Biochemist: The target is an Asp23/Gls24 family envelope stress response protein from Corynebacterium: MRDDLLDREQAEQLAREICDLDGVAGLYGGQFGEVAMLFPGERVRGLHASTPRDDSEAPHLEVFVIVDGDLQPNLEELASTIRDTAARYTDAPVDVTVSDVE

The starting binder is a nanobody: DVQLVESGGGLVQAGGSLGLSCAASGTISSINVMGWYRQAPGKQREMVATSLDERNIRYADSAKGRFTISRDNAKNTVYLQMNSLKPEDTAVYYCNYLPLPSSAVYYEYWGQGTQVTVSS

A model of the two together, with the target as the first chain:
Amino acid sequence: MRDDLLDREQAEQLAREICDLDGVAGLYGGQFGEVAMLFPGERVRGLHASTPRDDSEAPHLEVFVIVDGDLQPNLEELASTIRDTAARYTDAPVDVTVSDVE
Amino acid sequence: DVQLVESGGGLVQAGGSLGLSCAASGTISSINVMGWYRQAPGKQREMVATSLDERNIRYADSAKGRFTISRDNAKNTVYLQMNSLKPEDTAVYYCNYLPLPSSAVYYEYWGQGTQVTVSS
Repeated sequence: MRDDLLDREQAEQLAREICDLDGVAGLYGGQFGEVAMLFPGERVRGLHASTPRDDSEAPHLEVFVIVDGDLQPNLEELASTIRDTAARYTDAPVDVTVSDVE
Repeated sequence: DVQLVESGGGLVQAGGSLGLSCAASGTISSINVMGWYRQAPGKQREMVATSLDERNIRYADSAKGRFTISRDNAKNTVYLQMNSLKPEDTAVYYCNYLPLPSSAVYYEYWGQGTQVTVSS
């Protein structure tokens, strides 16, 4: 089973790129900072590797985003843009969740 | 930067109690999580209890009903009261400080650890 979807530098860069997209207010990190990809001494907010349900499944990259409601972005287009952005860093399937609207 | 100073560890008989404390100093964020983790020999570090504030607290299943986390915000200090201690609670206990800034990348800070040993 492969569980290294992104290295630390890739995760940091991806998170910055997502936060720079029009319509994105930020990444959702959970109330306790628990929604994150973990590296030694560091967390990257809003990215998470899924836990496969069985050995034959590869992990997915999960992206938890906060949308800027004032800009009223098209959510399907935004999710597609986020998936395309992540595809530059990983071949894994990418799941996008809108966790909050601000 | 943040510095953490833990205290309160030691040797105690099974069924006994210990209180741990951890004082944070330096650049303290207004929103942060403080908590306690532990690591027994040969095991991975595990969460014991974390607190965002007085009302937002999480416990590991192994700690529920026996351990109580609390904070003194004026002193930037987090406490762990451990009651009904068992030999399996023997571990190095680490204070953790996790600032919750708006940035996508954030760093957590760890104390050097305090040994808790529970004898039968």

Numbering runs sequentially along each chain, with no antibody scheme. Where do they meet?

Structural biologist: The binder's CDR3 pairs backbone to backbone with target Gly41, Arg43 and Arg45, and reaches target Glu12 on a helix. CDR1 and CDR2 gather around a target loop bearing Gln31, Phe32 and Glu34. All structures and outcomes here come from computation rather than experiment.

Biochemist: Binder Leu100 grazes that loop and, like Ser102, target Arg45. Binder Tyr106 lies against target Gly33, Arg43 and Arg45, hydrogen-bonding to the glycine's backbone. Is p.Leu100Val/p.Ser102Thr/p.Tyr106Phe a good idea or a bad one?

Structural biologist: A bad one; predicted binding drops. The variant has no reliable placement. Losing the tyrosine hydroxyl may matter, but the substitutions cannot be judged separately.

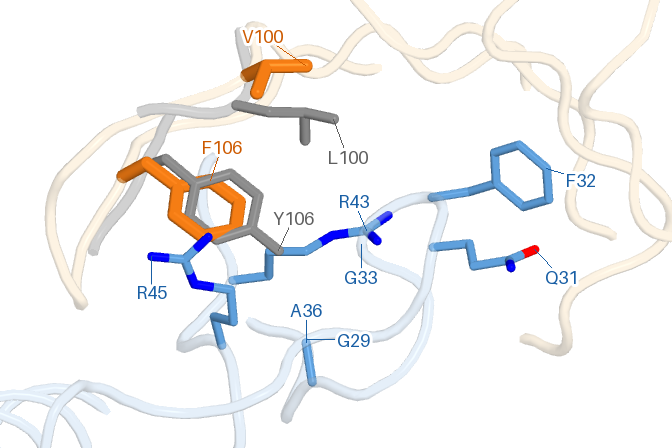
Binder p.Tyr106Phe and p.Leu100Val near target Phe32, Gly33, Arg43 and Arg45, with old side chains gray, new ones orange and target residues blue. Each close-up shows one of several predicted models, with close polar atoms joined by dashes; the description keeps to bonds found in a majority of the models.

Biochemist: Binder Asn56 hydrogen-bonds to target Gln31, and the backbone of binder Pro101 to target Arg45. Does p.Asn56Phe/p.Pro101Val/p.Tyr106Phe undermine what the starting design does well?

Structural biologist: Yes, it undermines predicted binding. No dependable structure shows why, though phenylalanine cannot supply the side-chain hydrogen bonds of asparagine or tyrosine.

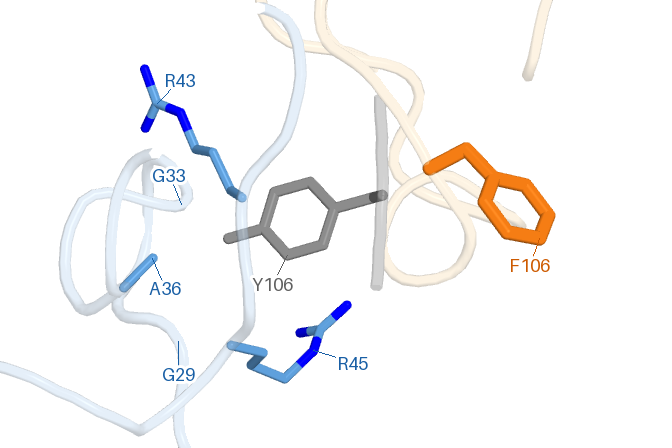
Binder p.Tyr106Phe, overlaid on the earlier pose, near target Gly33, Arg43 and Arg45.

Biochemist: Binder Ile57 only brushes target Phe32. Is p.Ile57Ala/p.Pro101Leu/p.Tyr106Phe an upgrade?

Structural biologist: No, a predicted downgrade, with contacts too uncertain to interpret. The recurring phenylalanine is a suspect, but it always has company. The starting sequence remains the working design.

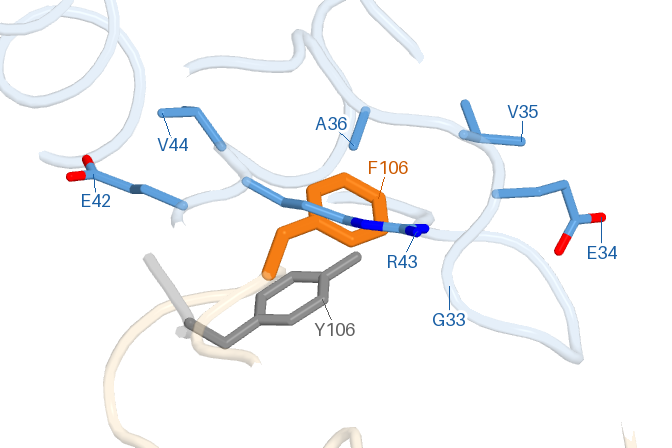
Binder p.Tyr106Phe, superimposed on the earlier pose, near target Gly33, Ala36 and Arg43.

Biochemist: Binder Ala104 pairs with target Arg45 through their backbones. What does p.Ala104Val do to affinity?

Structural biologist: It raises predicted affinity greatly. Valine keeps the pairing and adds packing against target Ala15 and Arg16, although binder Val105 stops packing against target Glu42. The branched side chain probably fills space beside the helix that a methyl group leaves open, and valine also suits an extended backbone. This becomes the working design.

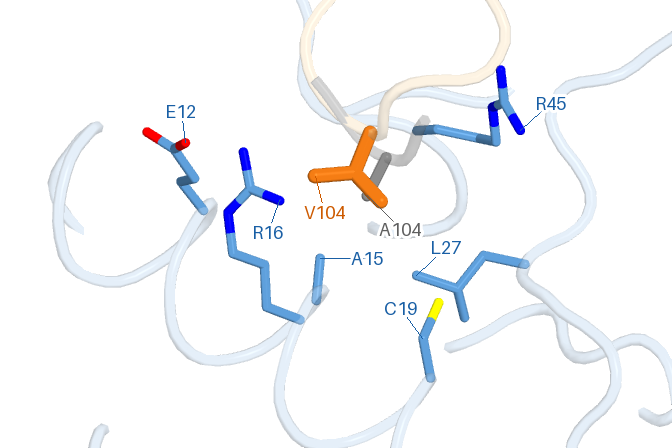
Binder p.Ala104Val among target Glu12, Ala15, Arg16 and Arg45.

Biochemist: Binder Pro101 and Ser103 hydrogen-bond to target Arg45 through their backbones, and binder Tyr106 now bonds to it too. How does p.Pro101Lys/p.Ser103Leu/p.Tyr106Phe affect the thermodynamic favorability of binding?

Structural biologist: It goes down sharply in the prediction, leaving no trustworthy pose. Adding positive charge and removing hydroxyls near an arginine may be responsible.

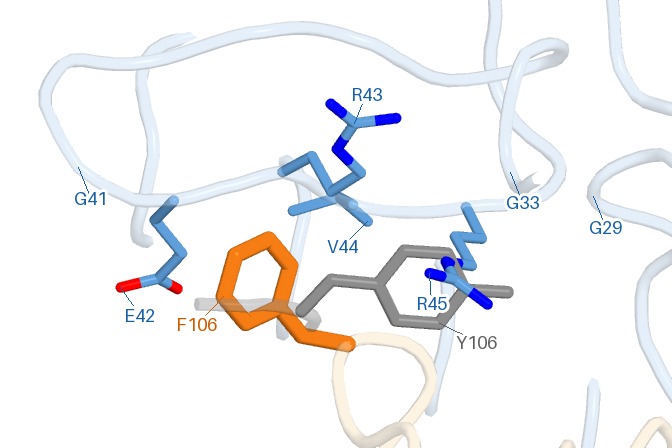
Binder p.Tyr106Phe beside target Gly33, Arg43 and Arg45.

Biochemist: Binder Leu52 and Arg58 flank target Phe32. Salt bridges join binder Arg58 to target Glu34, and binder Glu108 to target Arg43. How about p.Leu52Gln/p.Arg58Tyr/p.Glu108Ser: good idea or bad?

Structural biologist: Bad; computed binding falls steeply. The arrangement is uncertain, but neither salt bridge can survive, and polar glutamine is probably a poorer neighbor for the aromatic ring.

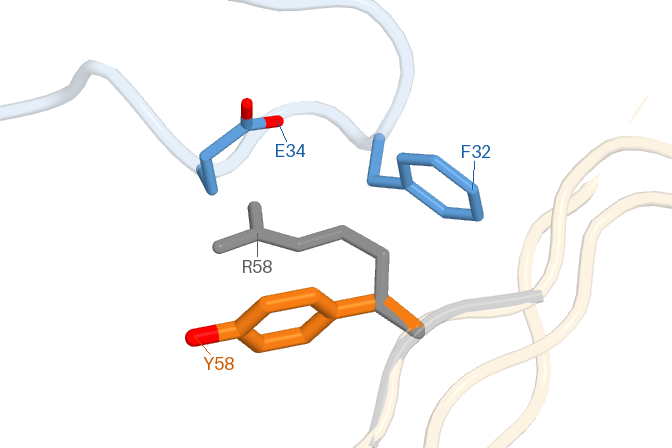
Binder p.Arg58Tyr, laid over the earlier pose, with target Phe32 and Glu34.

Biochemist: Back to binder Pro101 and its backbone bond to target Arg45. Does p.Pro101Asp undermine the working design?

Structural biologist: No, it builds on it, improving predicted binding, and is carried forward. The aspartate makes no lasting target contact. Binder Ser103 also loses its bond to target Arg45, while binder Val104 trades target Ala15 for Glu12. These contacts do not explain the gain; a relaxed loop or longer-range attraction to the target's arginines might.

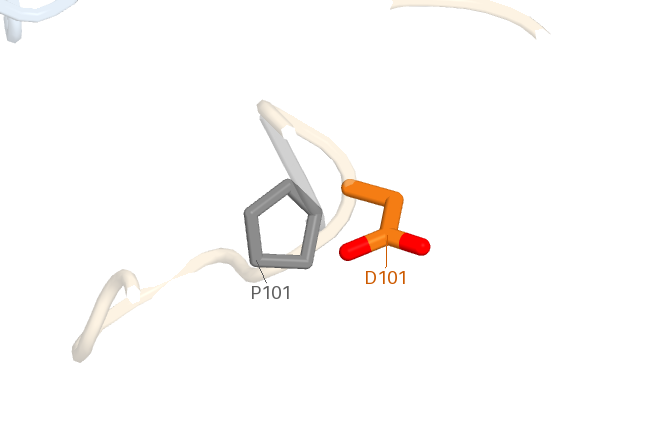
Binder p.Pro101Asp, with no target residue close enough to draw.

Biochemist: Binder Ser103 now just skims target Cys19 and Arg45. Is p.Ser103Asp an upgrade?

Structural biologist: No, more of a sidegrade in the prediction, so serine stays. Aspartate only grazes target Arg45 and forms no salt bridge. Placing an opposite charge nearby is apparently not enough.

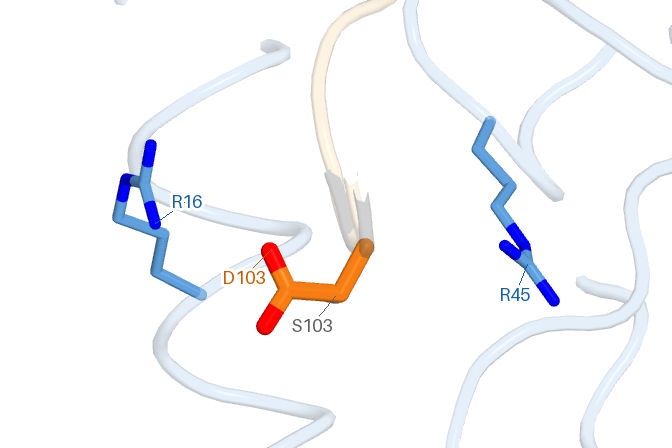
Binder p.Ser103Asp near target Arg16 and Arg45.

Biochemist: Binder Leu100 now rests against target Phe32. What does p.Leu100Arg do to affinity?

Structural biologist: It lowers predicted affinity severely, and no convincing complex emerges. A long, positive side chain plausibly fits badly in a hydrophobic spot close to the target's arginines.

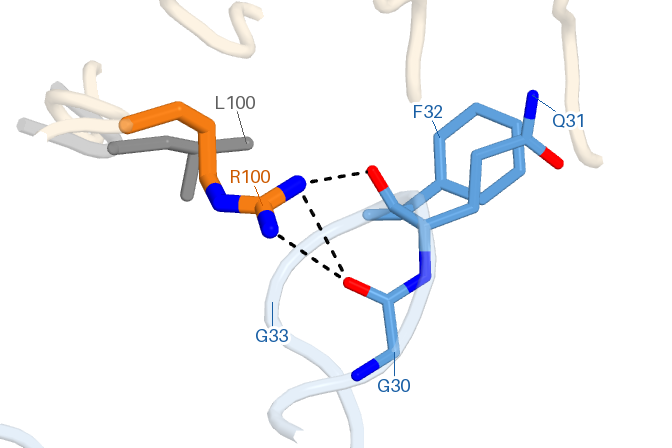
Binder p.Leu100Arg beside target Gln31, Phe32 and Gly33.

Biochemist: Binder Val104 meets target Glu12 and Arg16, binder Tyr107 meets target Glu42, and binder Glu108 holds target Gly41 and Arg43. How does binding favorability respond to p.Val104Ser/p.Tyr107Arg/p.Glu108Tyr?

Structural biologist: It is predicted to go far down. Without a credible pose, I can only infer that surrendering the valine's packing and the glutamate's charge is costly.

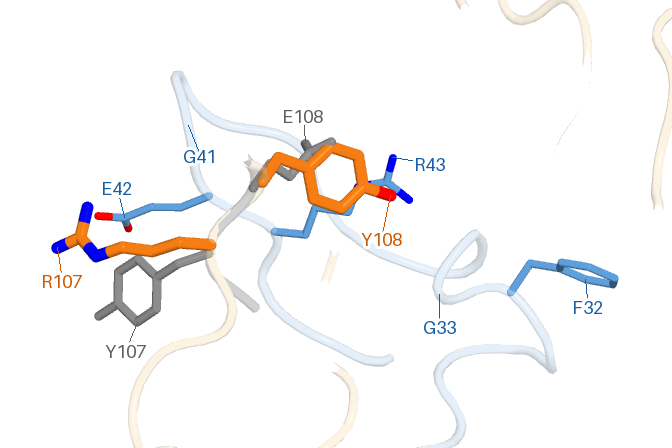
Binder p.Glu108Tyr and p.Tyr107Arg, overlaid on the earlier pose, near target Gly41, Glu42 and Arg43.

Biochemist: Binder Val33 touches target Phe32, binder Ser103 remains peripheral, and binder Tyr106 lies against target Gly33, Arg43 and Arg45. Is p.Val33Thr/p.Ser103Pro/p.Tyr106Trp a good idea or a bad one?

Structural biologist: A good one; predicted affinity rises, and all three enter the working design. Threonine keeps the contact with target Phe32, though binder Leu100 loses its own. Proline brushes target Cys19, Leu27 and Arg45. Tryptophan gives up the hydrogen bond to target Arg45 but extends the packing to target Gly29. Its broad ring may suit the exposed backbone of the glycines, and proline may stiffen CDR3, but no single substitution can claim the gain.

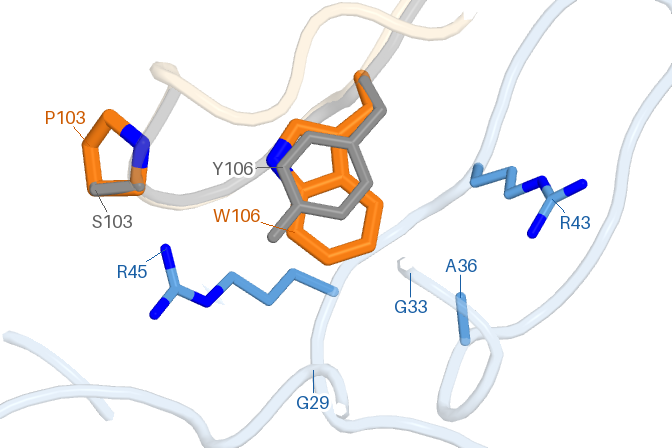
Binder p.Tyr106Trp and p.Ser103Pro with target Gly29, Gly33, Arg43 and Arg45.

Biochemist: Binder Asn56 hydrogen-bonds to target Gln31 and leans on target Phe32. Does p.Asn56His undermine the working design?

Structural biologist: No, it keeps pace in predicted binding, though it is not adopted. Histidine makes only glancing contact with both residues, suggesting that this hydrogen bond contributes little.

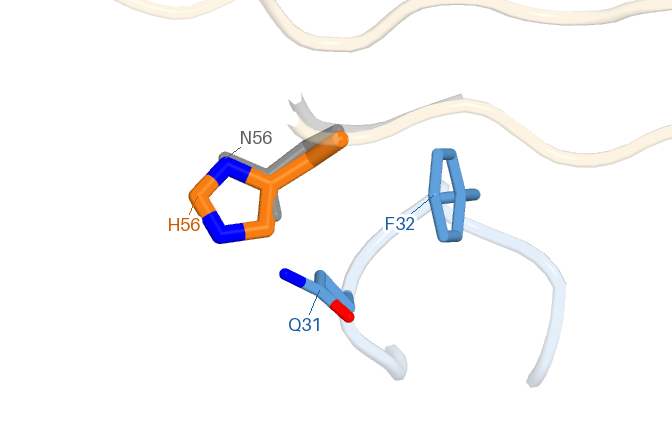
Binder p.Asn56His next to target Gln31 and Phe32.

Biochemist: Binder Leu98 sits against target Arg43. Is p.Leu98Thr an upgrade?

Structural biologist: No, a predicted downgrade. Threonine scarcely reaches the arginine, and new packing by binder Leu100 on target Gly33 and binder Val104 on target Ala15 does not compensate. Arginine has a hydrocarbon stem as well as a charge, and the longer leucine probably covers it better.

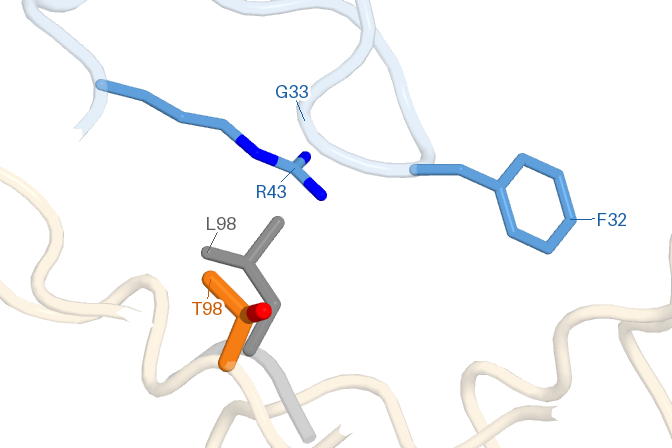
Binder p.Leu98Thr near target Phe32, Gly33 and Arg43.

Biochemist: Besides that leucine's contact, binder Val105 touches target Glu12, while binder Tyr107 lies on target Glu42 and hydrogen-bonds to target Arg8. What does p.Leu98Tyr/p.Val105Asn/p.Tyr107Lys do to affinity?

Structural biologist: It lowers expected affinity drastically, with no well-defined binding mode. Tyrosine might crowd target Arg43, while asparagine and lysine sacrifice nonpolar and aromatic surface.

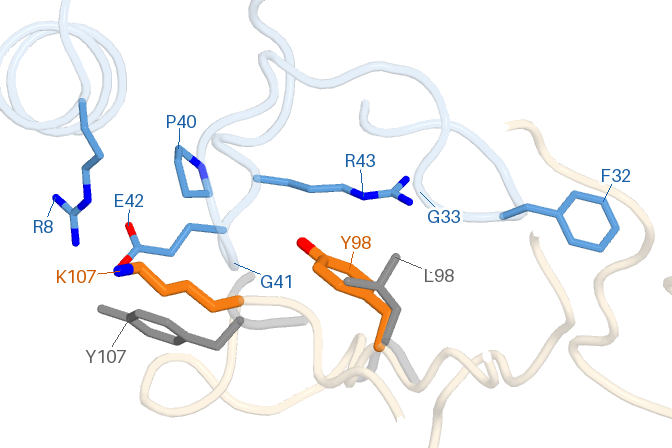
Binder p.Leu98Tyr and p.Tyr107Lys, superimposed on the earlier pose, near target Arg8, Glu42 and Arg43.

Biochemist: Binder Ser51 has no persistent target contact, binder Ile57 grazes target Phe32, and binder Arg58 engages target Phe32 and Glu34. How does p.Ser51Gly/p.Ile57Leu/p.Arg58Lys affect binding favorability?

Structural biologist: It goes up in the prediction, making this the working design. Glycine and leucine lightly touch target Phe32, and lysine packs against it. Yet the salt bridge to target Glu34 disappears, as does binder Leu52's packing against target Gln31. CDR2 may settle better around the ring, but the contacts leave the gain unexplained.

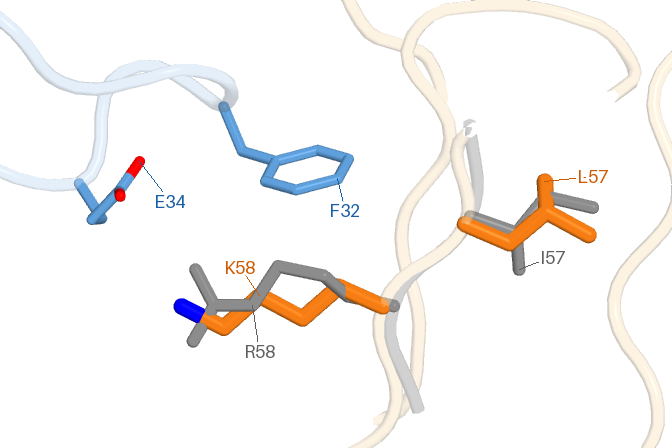
Binder p.Arg58Lys and p.Ile57Leu beside target Phe32 and Glu34.

Biochemist: Binder Thr33 presses on target Phe32, binder Leu57 skims it, and binder Pro103 brushes target Cys19, Leu27 and Arg45. Is p.Thr33Val/p.Leu57Met/p.Pro103Ser a good idea or a bad one?

Structural biologist: A bad one; predicted binding drops. Valine and methionine make much the same contacts as before, and serine regains a backbone bond to target Arg45. Some packing appears elsewhere, but binder Thr50, Asn56 and Val104 lose their hold on target Phe32, Gln31 and Glu12, respectively. Small shifts across the loops may outweigh the restored bond.

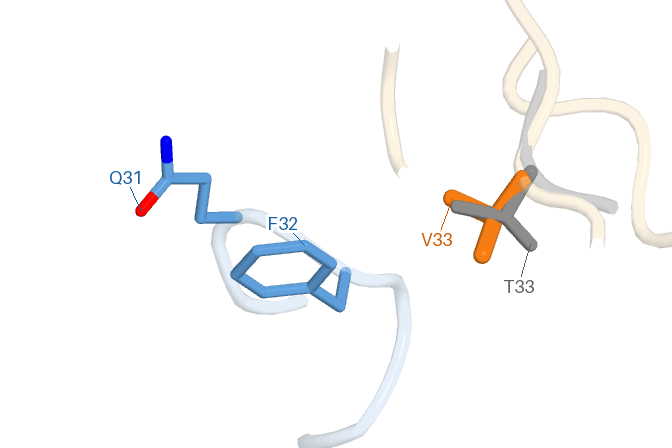
Binder p.Thr33Val near target Gln31 and Phe32.

Biochemist: Which design comes out best overall?

Structural biologist: The one carrying p.Val33Thr/p.Ser51Gly/p.Ile57Leu/p.Arg58Lys/p.Pro101Asp/p.Ser103Pro/p.Ala104Val/p.Tyr106Trp. Its interface is confidently modelled, and its predicted binding is far better than at the start. Its sequence is: DVQLVESGGGLVQAGGSLGLSCAASGTISSINTMGWYRQAPGKQREMVATGLDERNLKYADSAKGRFTISRDNAKNTVYLQMNSLKPEDTAVYYCNYLPLDSPVVWYEYWGQGTQVTVSS

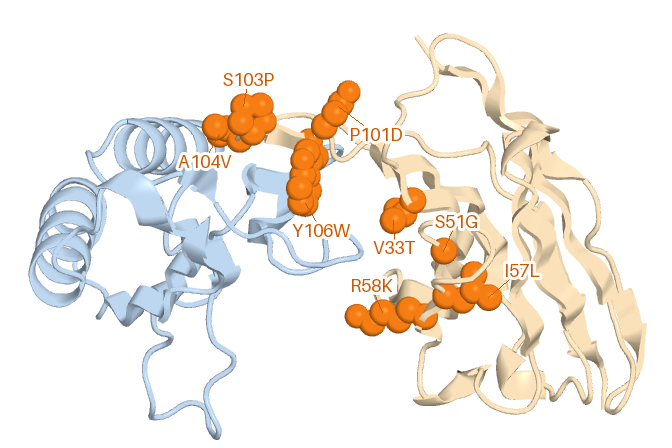
The whole final complex, with the target pale blue, the binder pale orange and side chains that differ from the start as orange spheres.

Biochemist: So what does this target want from a binder?

Structural biologist: The predictions favor a CDR3 whose backbone at positions 104, 106 and 108 pairs with target Arg45, Arg43 and Gly41. Single substitutions give the clearest side-chain lessons for the binder: valine over alanine at 104 against the helix, leucine over threonine at 98 against target Arg43, and aspartate over proline at 101.

Combined substitutions suggest, less firmly, a broad tryptophan at binder position 106, proline at 103, and keeping nonpolar Val105, aromatic Tyr107 and acidic Glu108. Binder Thr33, Thr50, Leu52 and Lys58 surround target Phe32, whereas a salt bridge to target Glu34 appears dispensable.

The predictions disfavor arginine at binder position 100, every combination tried with phenylalanine at 106, and variants that strip away several packing or charged contacts at once.